Designing an antibody Fv against the iron donor protein CyaY

The binder covers a face of the β-sheet of CyaY from Myxococcia, together with a short helix and neighbouring loops. This surface mixes nonpolar side chains, including a tryptophan, with polar groups and several arginines.

Target sequence: MEEKVYRQLVDQAFARIDAAFEDADPDLAESALSQGTLTVTFNNRLRLIISPQTPVRQIWVAFRDRAWHLDHQADTGSWVDDRGQGVELYRLVEQLAHEQAGLQIRV

Starting Fv: VH: EVQLVESGGGLVQPGGSLRLSCATSGYTVSTYNSHWMRQAPGKGLEWVAGINDDYQIISYADSVKGRFTISVDKSKNTLYLQMNSLRAEDTAVYYCARALSKNGNPFGYGLDVWGQGTLVTVSS VL: DIQMTQSPSSLSASVGDRVTITCRASQDIKKFLNWYQQKPGKAPKLLIYYASTLQSGVPSRFSGSGSGTDYTLTISSLQPEDFATYYCQQNYDLTWTFGAGTKVEIK

Backbone model:
């Protein structure tokens, strides 16, 4: 994958996640994009970190003691864990928002 | 002049507790990822725990999970390892180290600066 | 956890020899592999990070290569100060793991 295409796909994914939190109650969760990293802060003060990993053309997600390394799937437009566990970026964000803050969002 | 200095090692009975300290200087501990490793006498290196304090991302080796707690005190520029329910197999030299901070990696890359270690002996 | 299998466990070599040490990961670690040197009674020293990037101050006779699951540390011409134990370590997952080590001894 060309780096320019990768950056466009990451920008689209991050914008989509950030937009999903715009209508969310800011007392429950807030997203912020800074220096290429997207952070979601939940009301329990825990932070979800979503970052590009350009050398491997992945999106990395880290939360507490867990991390996921996600590959882009061109046929679906999804980002799927590279260990065959079926974890997908947008569903993972929805799940963590619900688990941590009780938030019901659509990404 | 980056330095890490471990302290708090010693002799402790099985089931006991001990807190290790890692005094850091020449950098701000919370802006780097910090790790504890150990090495049993005559054995290889084992990673014990890591912390990204800014984001509260913390991970433990399975062998210590639930018994050990890694933490950072920003005001003292110090990394800690609280060790509870100690076992004979926890006997080792314990090292603290910092990881290279690059490119948004939540735990860093290689461990570029290490302390000199502190010995923990768990024996009846 | 990602297991790191390092081989050989020990080797004997003469000054001037080319030495190779291998490390195999239990899954693809995308070049997130580091190499360390440890001398008796001393803390480990970082040699190489991200599979092939030489740490500052490390002699150019050290090199790293590999991708996927298979990685190699090479010492092109062994020097007297290179007799030590060498460790690989993966940082792809939040749970970091070391190989068991390779002791390089004088023949």
């Amino acid at each position: 994958m060309e780096e320019k295409v990768y950056r466009q796909l990451v920008d689209q994914a991050f914008a989509r996640i950030d937009a999903a939190f715009e209508d969310a109650d800011p007392d429950l969760a807030e997203s912020a994009l800074s220096q290429g990293t997207l952070t979601v802060t939940f009301n329990n003060r825990l932070r979800l970190i979503i970052s590009p990993q350009t050398p491997v053309r992945q999106i990395w997600v880290a939360f507490r003691d867990r991390a996921w390394h996600l590959d882009h799937q061109a046929d679906t437009g999804s980002w799927v864990d590279d260990r065959g566990q079926g974890v997908e970026l947008y569903r993972l964000v929805e799940q963590l928002a619900h688990e941590q803050a009780g938030l019901q969002i659509r990404v | 002049e980056v330095q890490l200095v471990e302290s708090g090692g010693g002799l402790v009975q099985p089931g006991g507790s001990l807190r290790l300290s890692c005094a850091t200087s020449g950098y701000t501990v919370s802006t780097y990822n910090s790790h504890w490793m150990r090495q049993a006498p005559g054995k290889g290196l084992e990673w014990v725990a890591g912390i990204n304090d800014d984001y509260q991302i913390i991970s433990y080796a399975d062998s210590v999970k639930g018994r050990f707690t890694i933490s950072v005190d920003k005001s003292k520029n110090t990394l800690y390892l609280q060790m509870n329910s100690l076992r004979a197999e926890d006997t080792a030299v314990y090292y603290c180290a910092r990881a290279l901070s690059k490119n948004g990696n939540p735990f860093g890359y290689g461990l570029d600066v290490w302390g000199q270690g502190t010995l923990v002996t768990v024996s009846s | 956890d990602i297991q790191m299998t390092q081989s050989p466990s020990s080797l004997s070599a003469s000054v001037g020899d080319r030495v190779t040490i291998t490390c195999r990961a239990s899954q693809d670690i995308k070049k997130f592999l580091n190499w360390y040197q440890q001398k008796p009674g001393k803390a480990p020293k970082l040699l190489i990070y991200y599979a092939s990037t030489l740490q500052s101050g490390v002699p150019s006779r050290f090199s790293g290569s590999g991708s996927g699951t298979d990685y190699t540390l090479t010492i092109s011409s062994l020097q007297p100060e290179d007799f030590a134990t060498y460790y690989c370590q993966q940082n792809y997952d939040l749970t970091w793991t070391f190989g068991a080590g390779t002791k390089v001894e004088i023949k």

All structures and binding outcomes described here come from computation, and none has been measured. Binder residues carry H: for the heavy chain or L: for the light chain, and target residues have no prefix. Numbering is sequential along each chain.

In the starting model, CDR-H2 lies against Arg47, Ile49, Ala62 and Arg64, and CDR-H3 also reaches Ala62. The light chain covers Pro55 and Val56 in the helix, Trp60, and much of the stretch from Asp65 to His69, with polar contacts to Asp82 and Arg83. Each candidate is made from, and compared with, the best design so far, called the baseline.

1. H:Y55Q leaves this binder's predicted affinity about unchanged. In CDR-H2, H:Tyr55 rests against Arg47 and Ile49, whereas glutamine finds no lasting partner. Its neighbours may compensate: H:Asp54 gains a salt bridge to Arg47, and H:Gln56 meets Leu46 and hydrogen-bonds to the Arg45 backbone. The starting design remains the baseline.

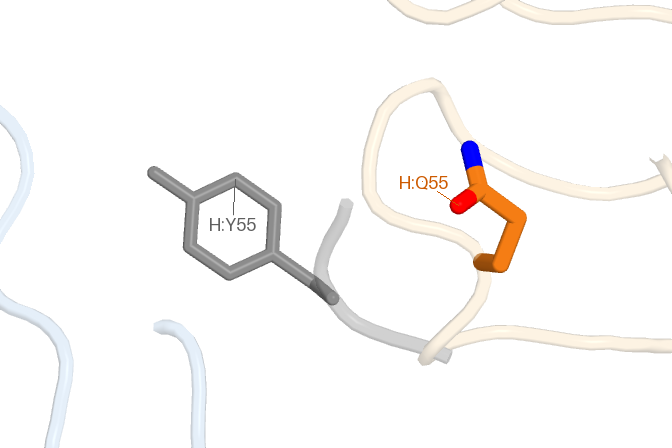
H:Y55Q with the old binder laid onto the new pose, the old side chain gray and the new one orange; target residues, blue in close-ups, are too distant to be drawn here. Each close-up shows one of several predicted models, with close polar atoms joined by dashes; the text goes by what most predictions agree on, which may be fewer bonds.

2. With L:Q27W, the Fv is predicted to be a better binder than the baseline. L:Gln27 in CDR-L1 only grazes Arg83, while tryptophan lies against it. A broad aromatic ring suits the flat, charged end of arginine, which may contribute here, although H:Tyr55 loses its contact with Arg47. The replacement is carried forward.

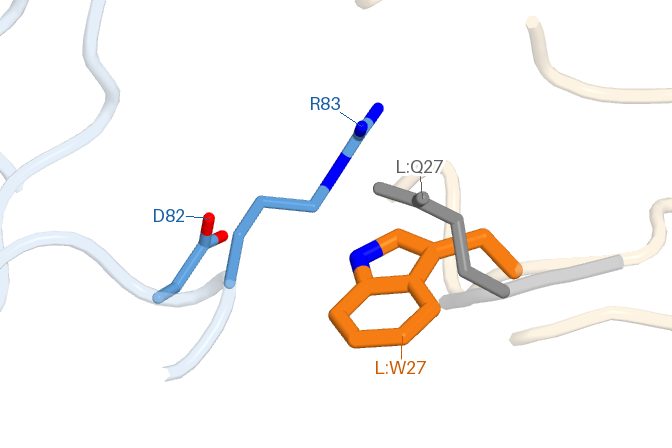
L:Q27W beside target residues Asp82 and Arg83.

3. For H:Y109H, modelled affinity stays at about the baseline level. H:Tyr109 in CDR-H3 makes only glancing contact with Gln53, and histidine has no steady contact at all. Elsewhere, H:Tyr55 regains Arg47. Position 109 seems to have little interaction to lose, and the replacement is not kept.

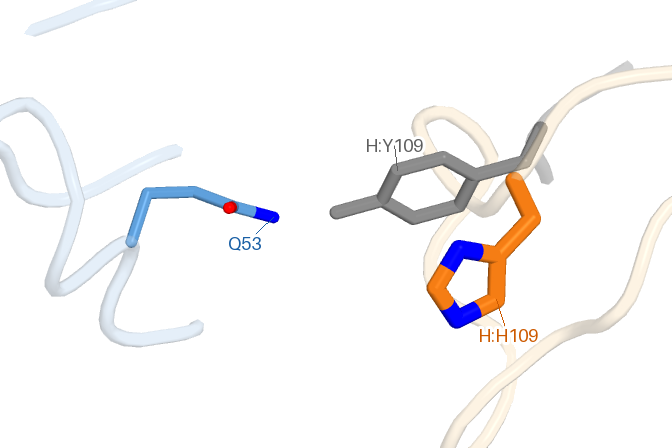
H:Y109H with target residue Gln53.

4. For the H:Q56S/L:W27Q variant, predicted affinity declines. H:Gln56 in CDR-H2 brushes Arg64, whereas serine sits against Arg47, and restoring L:Gln27 gives up the packing on Arg83. CDR-H2 also rearranges: H:Asp54 trades its backbone hydrogen bond to Arg47 for a salt bridge, H:Ile57 gains Phe63 and Arg64, and H:Tyr55 leaves Ile49. The loss cannot be assigned to either replacement alone, and both are dropped.

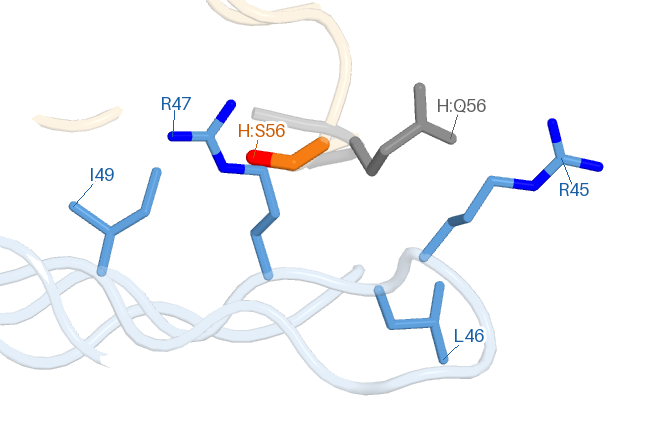
H:Q56S with target residues Arg45, Leu46, Arg47 and Ile49.

5. Against the baseline, L:W27K/L:F32Y is expected to lose heavily on binding. Lysine removes the ring from Arg83 and puts a like charge close to it. Also in CDR-L1, L:Tyr32 keeps the phenylalanine's contact with Trp60, adds Val56 and hydrogen-bonds to Gln53, while L:Tyr50 meets Pro55. Charge repulsion is a plausible cause, though this pair alone cannot establish it. The baseline stands.

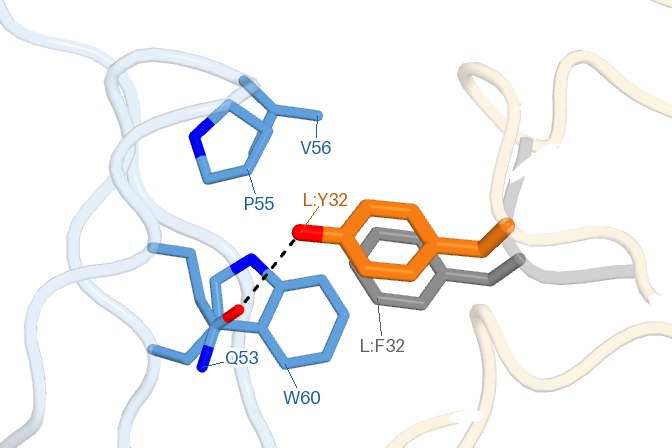
L:F32Y with target residues Gln53, Pro55, Val56 and Trp60.

6. The computed outcome of H:P106K is strongly negative for binding. H:Pro106 in CDR-H3 sits on Ile49 in the baseline, and lysine makes no stable contact in its place. Proline offers a compact nonpolar surface and restricts the backbone, so a flexible, charged residue probably sacrifices both fit and loop shape. Proline stays.

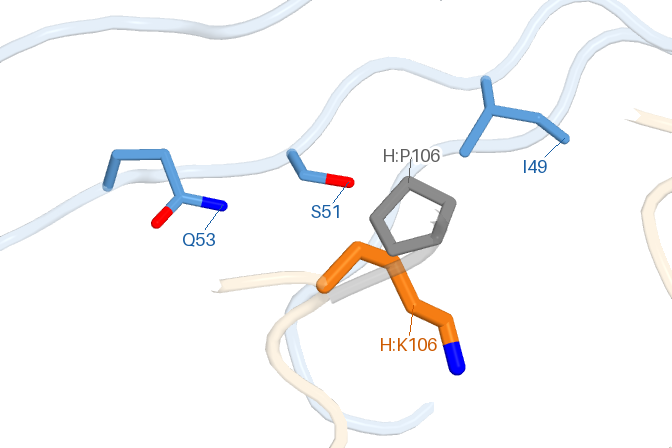
H:P106K with target residues Ile49, Ser51 and Gln53.

7. On its own, L:F32Y keeps predicted affinity about where it is. Tyrosine again retains Trp60 and adds Val56 and the Gln53 hydrogen bond, with L:Tyr50 reaching Pro55. A new hydrogen bond may only repay the cost of taking its partners out of water. This result points to L:Lys27, alone or in combination, as the problem in candidate 5. The baseline keeps L:Phe32.

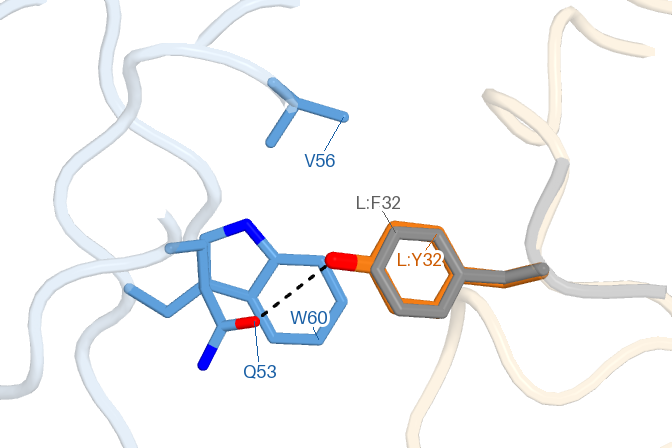
L:F32Y with target residues Gln53, Val56 and Trp60.

8. With L:W27Y, the binder is predicted to be on par with the baseline. Tyrosine does not maintain the tryptophan's contact with Arg83, while L:Tyr50 gains Pro55. Since the Arg83 packing can disappear without an evident penalty, it does not fully explain candidate 2. L:Trp27 is retained.

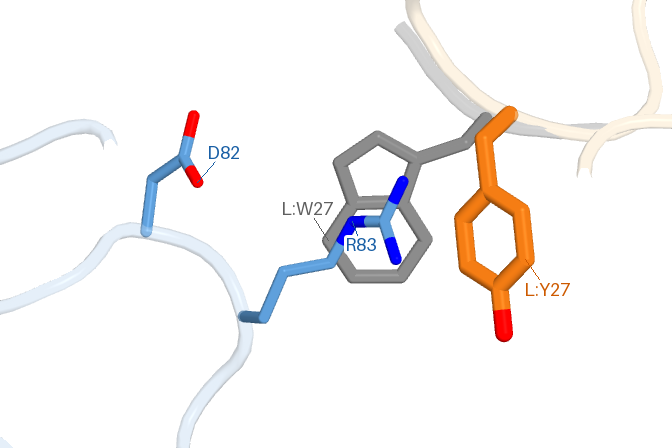
L:W27Y with target residues Asp82 and Arg83.

9. For L:W27Q/L:D93G, modelled affinity falls below the baseline. Both replacements loosen the hold on Arg83: glutamine scarcely reaches it, and glycine in CDR-L3 removes the salt bridge from L:Asp93, leaving a faint touch on His69. L:Tyr50 gains Pro55. Losing the charge pair is a reasonable explanation, but the two changes are not separated here. Neither is kept.

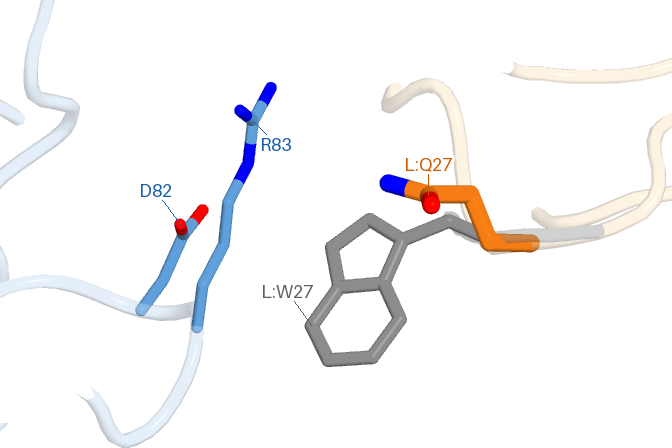
L:W27Q with target residues Asp82 and Arg83.

10. For the H:F107G variant, computed affinity declines. In the baseline, H:Phe107 of CDR-H3 covers Trp60 and Ala62, whereas glycine hardly reaches Trp60. H:Ile57 also loses Ala62. Contacts appear between H:Tyr55 and Arg47, H:Asn103 and Thr37, and H:Asn105 and Ser51, but they apparently cannot make up for uncovering this hydrophobic patch. Phenylalanine stays.

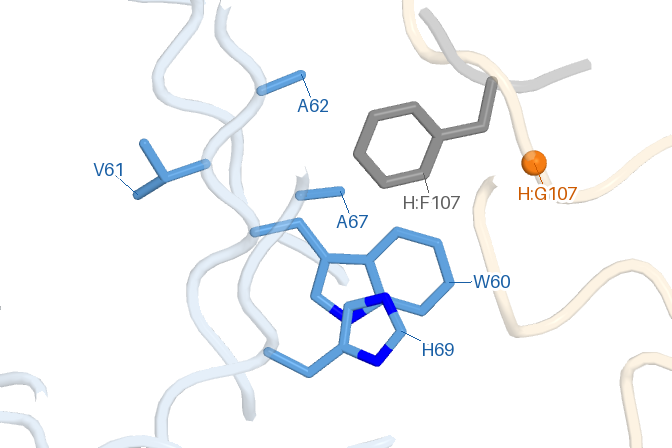
H:F107G with target residues Trp60, Ala62, Ala67 and His69.

11. Against the baseline, H:N105D is predicted to lose on binding. H:Asn105 in CDR-H3 lightly touches Gln53 and Trp60; aspartate keeps only the touch on Gln53, and H:Tyr55 regains Arg47. These small shifts do not explain the result. One possibility is the cost of bringing a charge to the interface without a partner. The replacement is discarded.

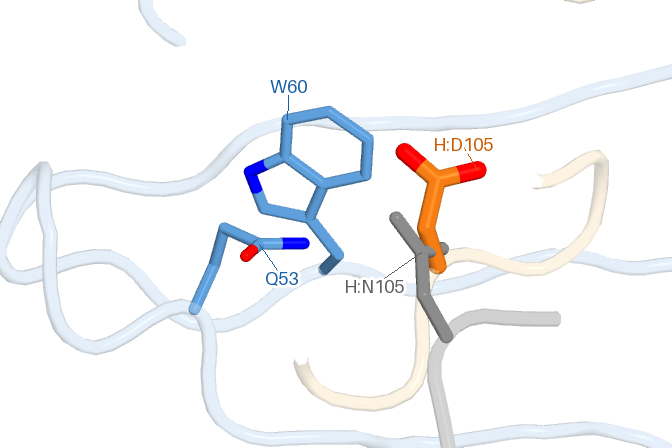
H:N105D with target residues Gln53 and Trp60.

12. The computed outcome of H:G104N is positive for binding. H:Gly104 in CDR-H3 has no consistent contact. Asparagine hydrogen-bonds to the backbone of Gln35, and its own backbone bonds to Ser51 and Gln53. H:Gln56 also gains a hydrogen bond to the Arg45 backbone. The neutral amide plausibly helps seat the loop on this polar part of the surface. This candidate, which also carries L:Trp27, becomes the baseline.

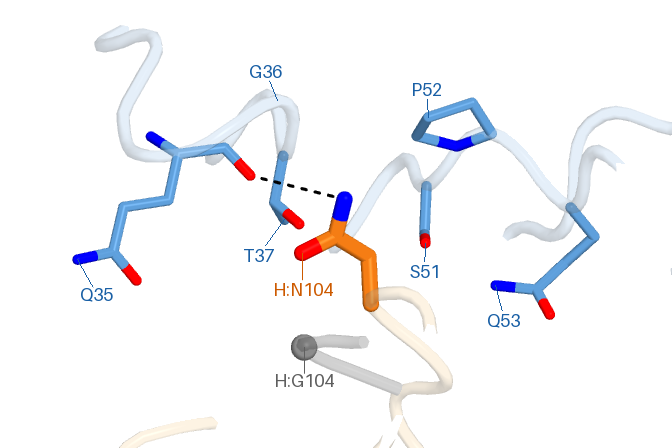
H:G104N with target residues including Gln35, Ser51 and Gln53.

13. L:D93S lowers this binder's predicted affinity. The salt bridge to Arg83 disappears, and serine merely skims His69. Meanwhile, H:Pro106 exchanges contact with Ser51 for Trp60. Together with candidate 9, this single replacement suggests that the negative charge matters and that a small neutral residue cannot stand in for it. L:Asp93 stays.

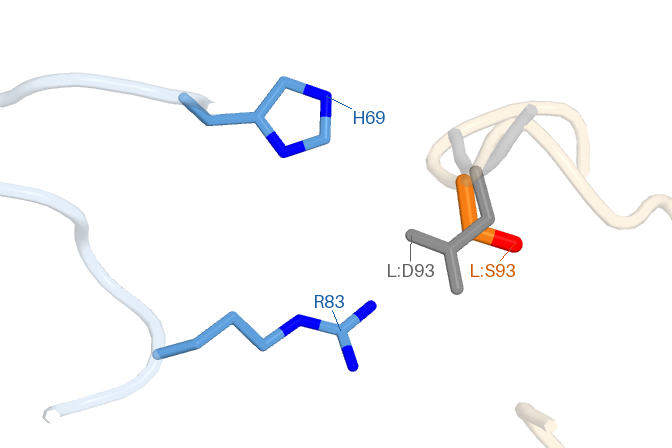
L:D93S with target residues His69 and Arg83.

14. With H:N52H/L:K30I, the Fv is expected to bind better than the baseline. Neither asparagine nor histidine at H:52, in CDR-H2, contacts the target steadily. In CDR-L1, isoleucine rests on Val56 as lysine does, and may be a better match for that nonpolar side chain. H:Gln56 gains packing against Arg47 and L:Phe32 against Gln53, while L:Tyr92 leaves Trp60. Neither replacement is tested alone, so the credit cannot be divided. Both enter the baseline.

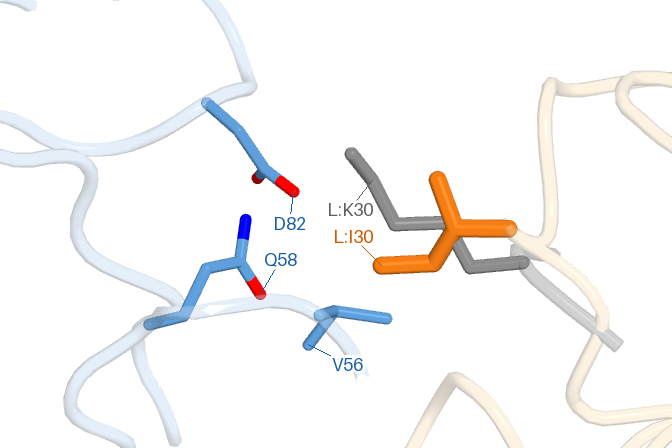
L:K30I with target residues Val56, Gln58 and Asp82.

15. For L:W27Q, modelled affinity is essentially retained. Close packing on Arg83 gives way to a marginal touch, with no other change in contacts. This reverses candidate 2 without an evident cost, so the value of tryptophan seems to depend on the rest of the design, for reasons the contacts do not reveal. The baseline keeps L:Trp27.

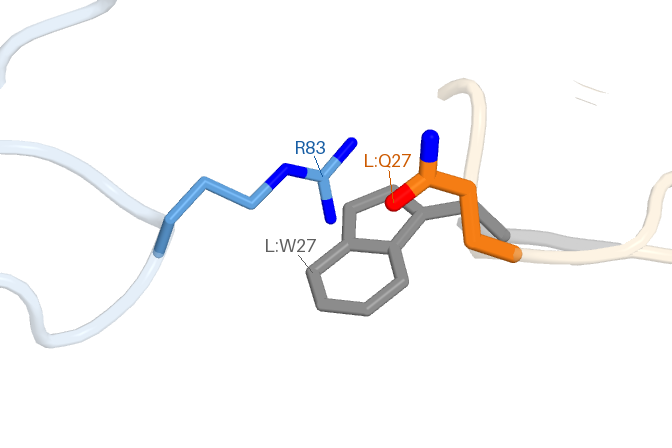
L:W27Q with target residue Arg83.

16. For the H:F107Y/L:Y92W variant, predicted affinity drops sharply. H:Tyr107 keeps Trp60 but moves from Ala62 to Ala67 and hydrogen-bonds to His69. In CDR-L3, L:Trp92 preserves the His69 contacts and leans on Arg83, but lacks the tyrosine's hydrogen bonds to Asp82 and Arg83. CDR-H3 gains backbone bonds to Ser51 and Gln53, while CDR-H2 loses contacts with Thr37 and Arg47. Enlarging both side chains near His69 may disturb the fit, though either could be responsible. Neither is kept.

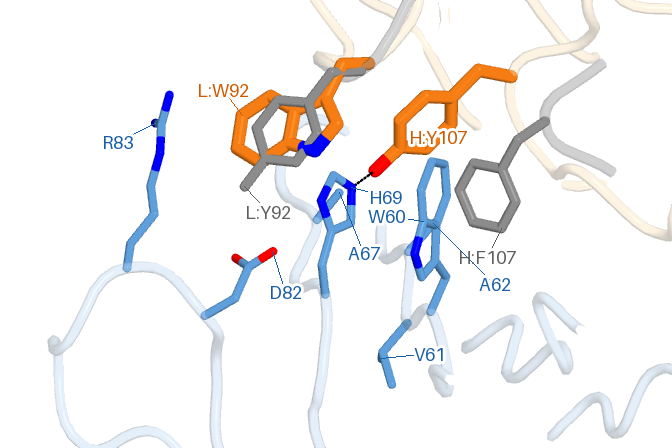
H:F107Y/L:Y92W with target residues Trp60, Ala62, Ala67, His69, Asp82 and Arg83.

The best design overall is candidate 14, which differs from the start by H:N52H/H:G104N/L:Q27W/L:K30I. It is predicted to bind far better than the starting Fv, and its interface is modelled with confidence.

Final Fv: VH: EVQLVESGGGLVQPGGSLRLSCATSGYTVSTYNSHWMRQAPGKGLEWVAGIHDDYQIISYADSVKGRFTISVDKSKNTLYLQMNSLRAEDTAVYYCARALSKNNNPFGYGLDVWGQGTLVTVSS VL: DIQMTQSPSSLSASVGDRVTITCRASWDIIKFLNWYQQKPGKAPKLLIYYASTLQSGVPSRFSGSGSGTDYTLTISSLQPEDFATYYCQQNYDLTWTFGAGTKVEIK

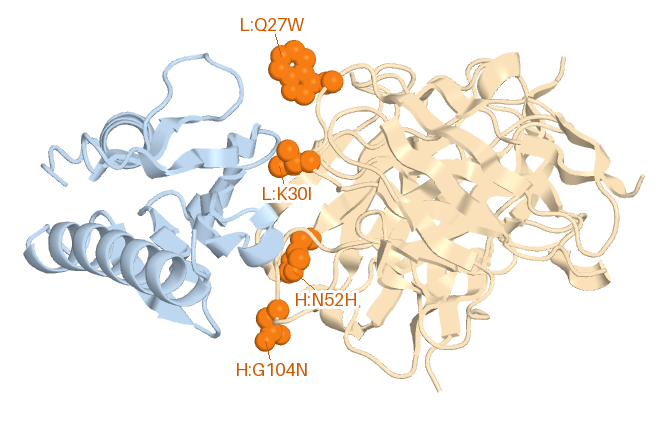
The whole final complex, with the target pale blue, the binder pale orange and the side chains that differ from the start as orange spheres.

On this target, the predictions favor nonpolar cover for the sheet, with compact H:Pro106 on Ile49 and aromatic H:Phe107 on Trp60 and Ala62. Beside them they favor neutral amides: in the final model H:Asn105 hydrogen-bonds to Gln53, and H:Asn104 rests against Gln35, although its earlier hydrogen bonds do not persist. CDR-H2 adds hydrogen bonds involving the backbone at Arg45, Arg47 and Arg64.

In the light chain, the favored arrangement has an acidic L:Asp93 facing Arg83, with L:Tyr92 hydrogen-bonding to His69, Asp82 and Arg83. Either phenylalanine or tyrosine serves at L:32 over Trp60. Nonpolar L:Ile30 on Val56 is supported only together with H:His52, and tryptophan at L:27 helps early but appears dispensable later. The predictions argue against a positive charge near Arg83, removing the acid at L:93, adding one at H:105, lysine at H:106, stripping the ring from H:107, and enlarging H:107 and L:92 together.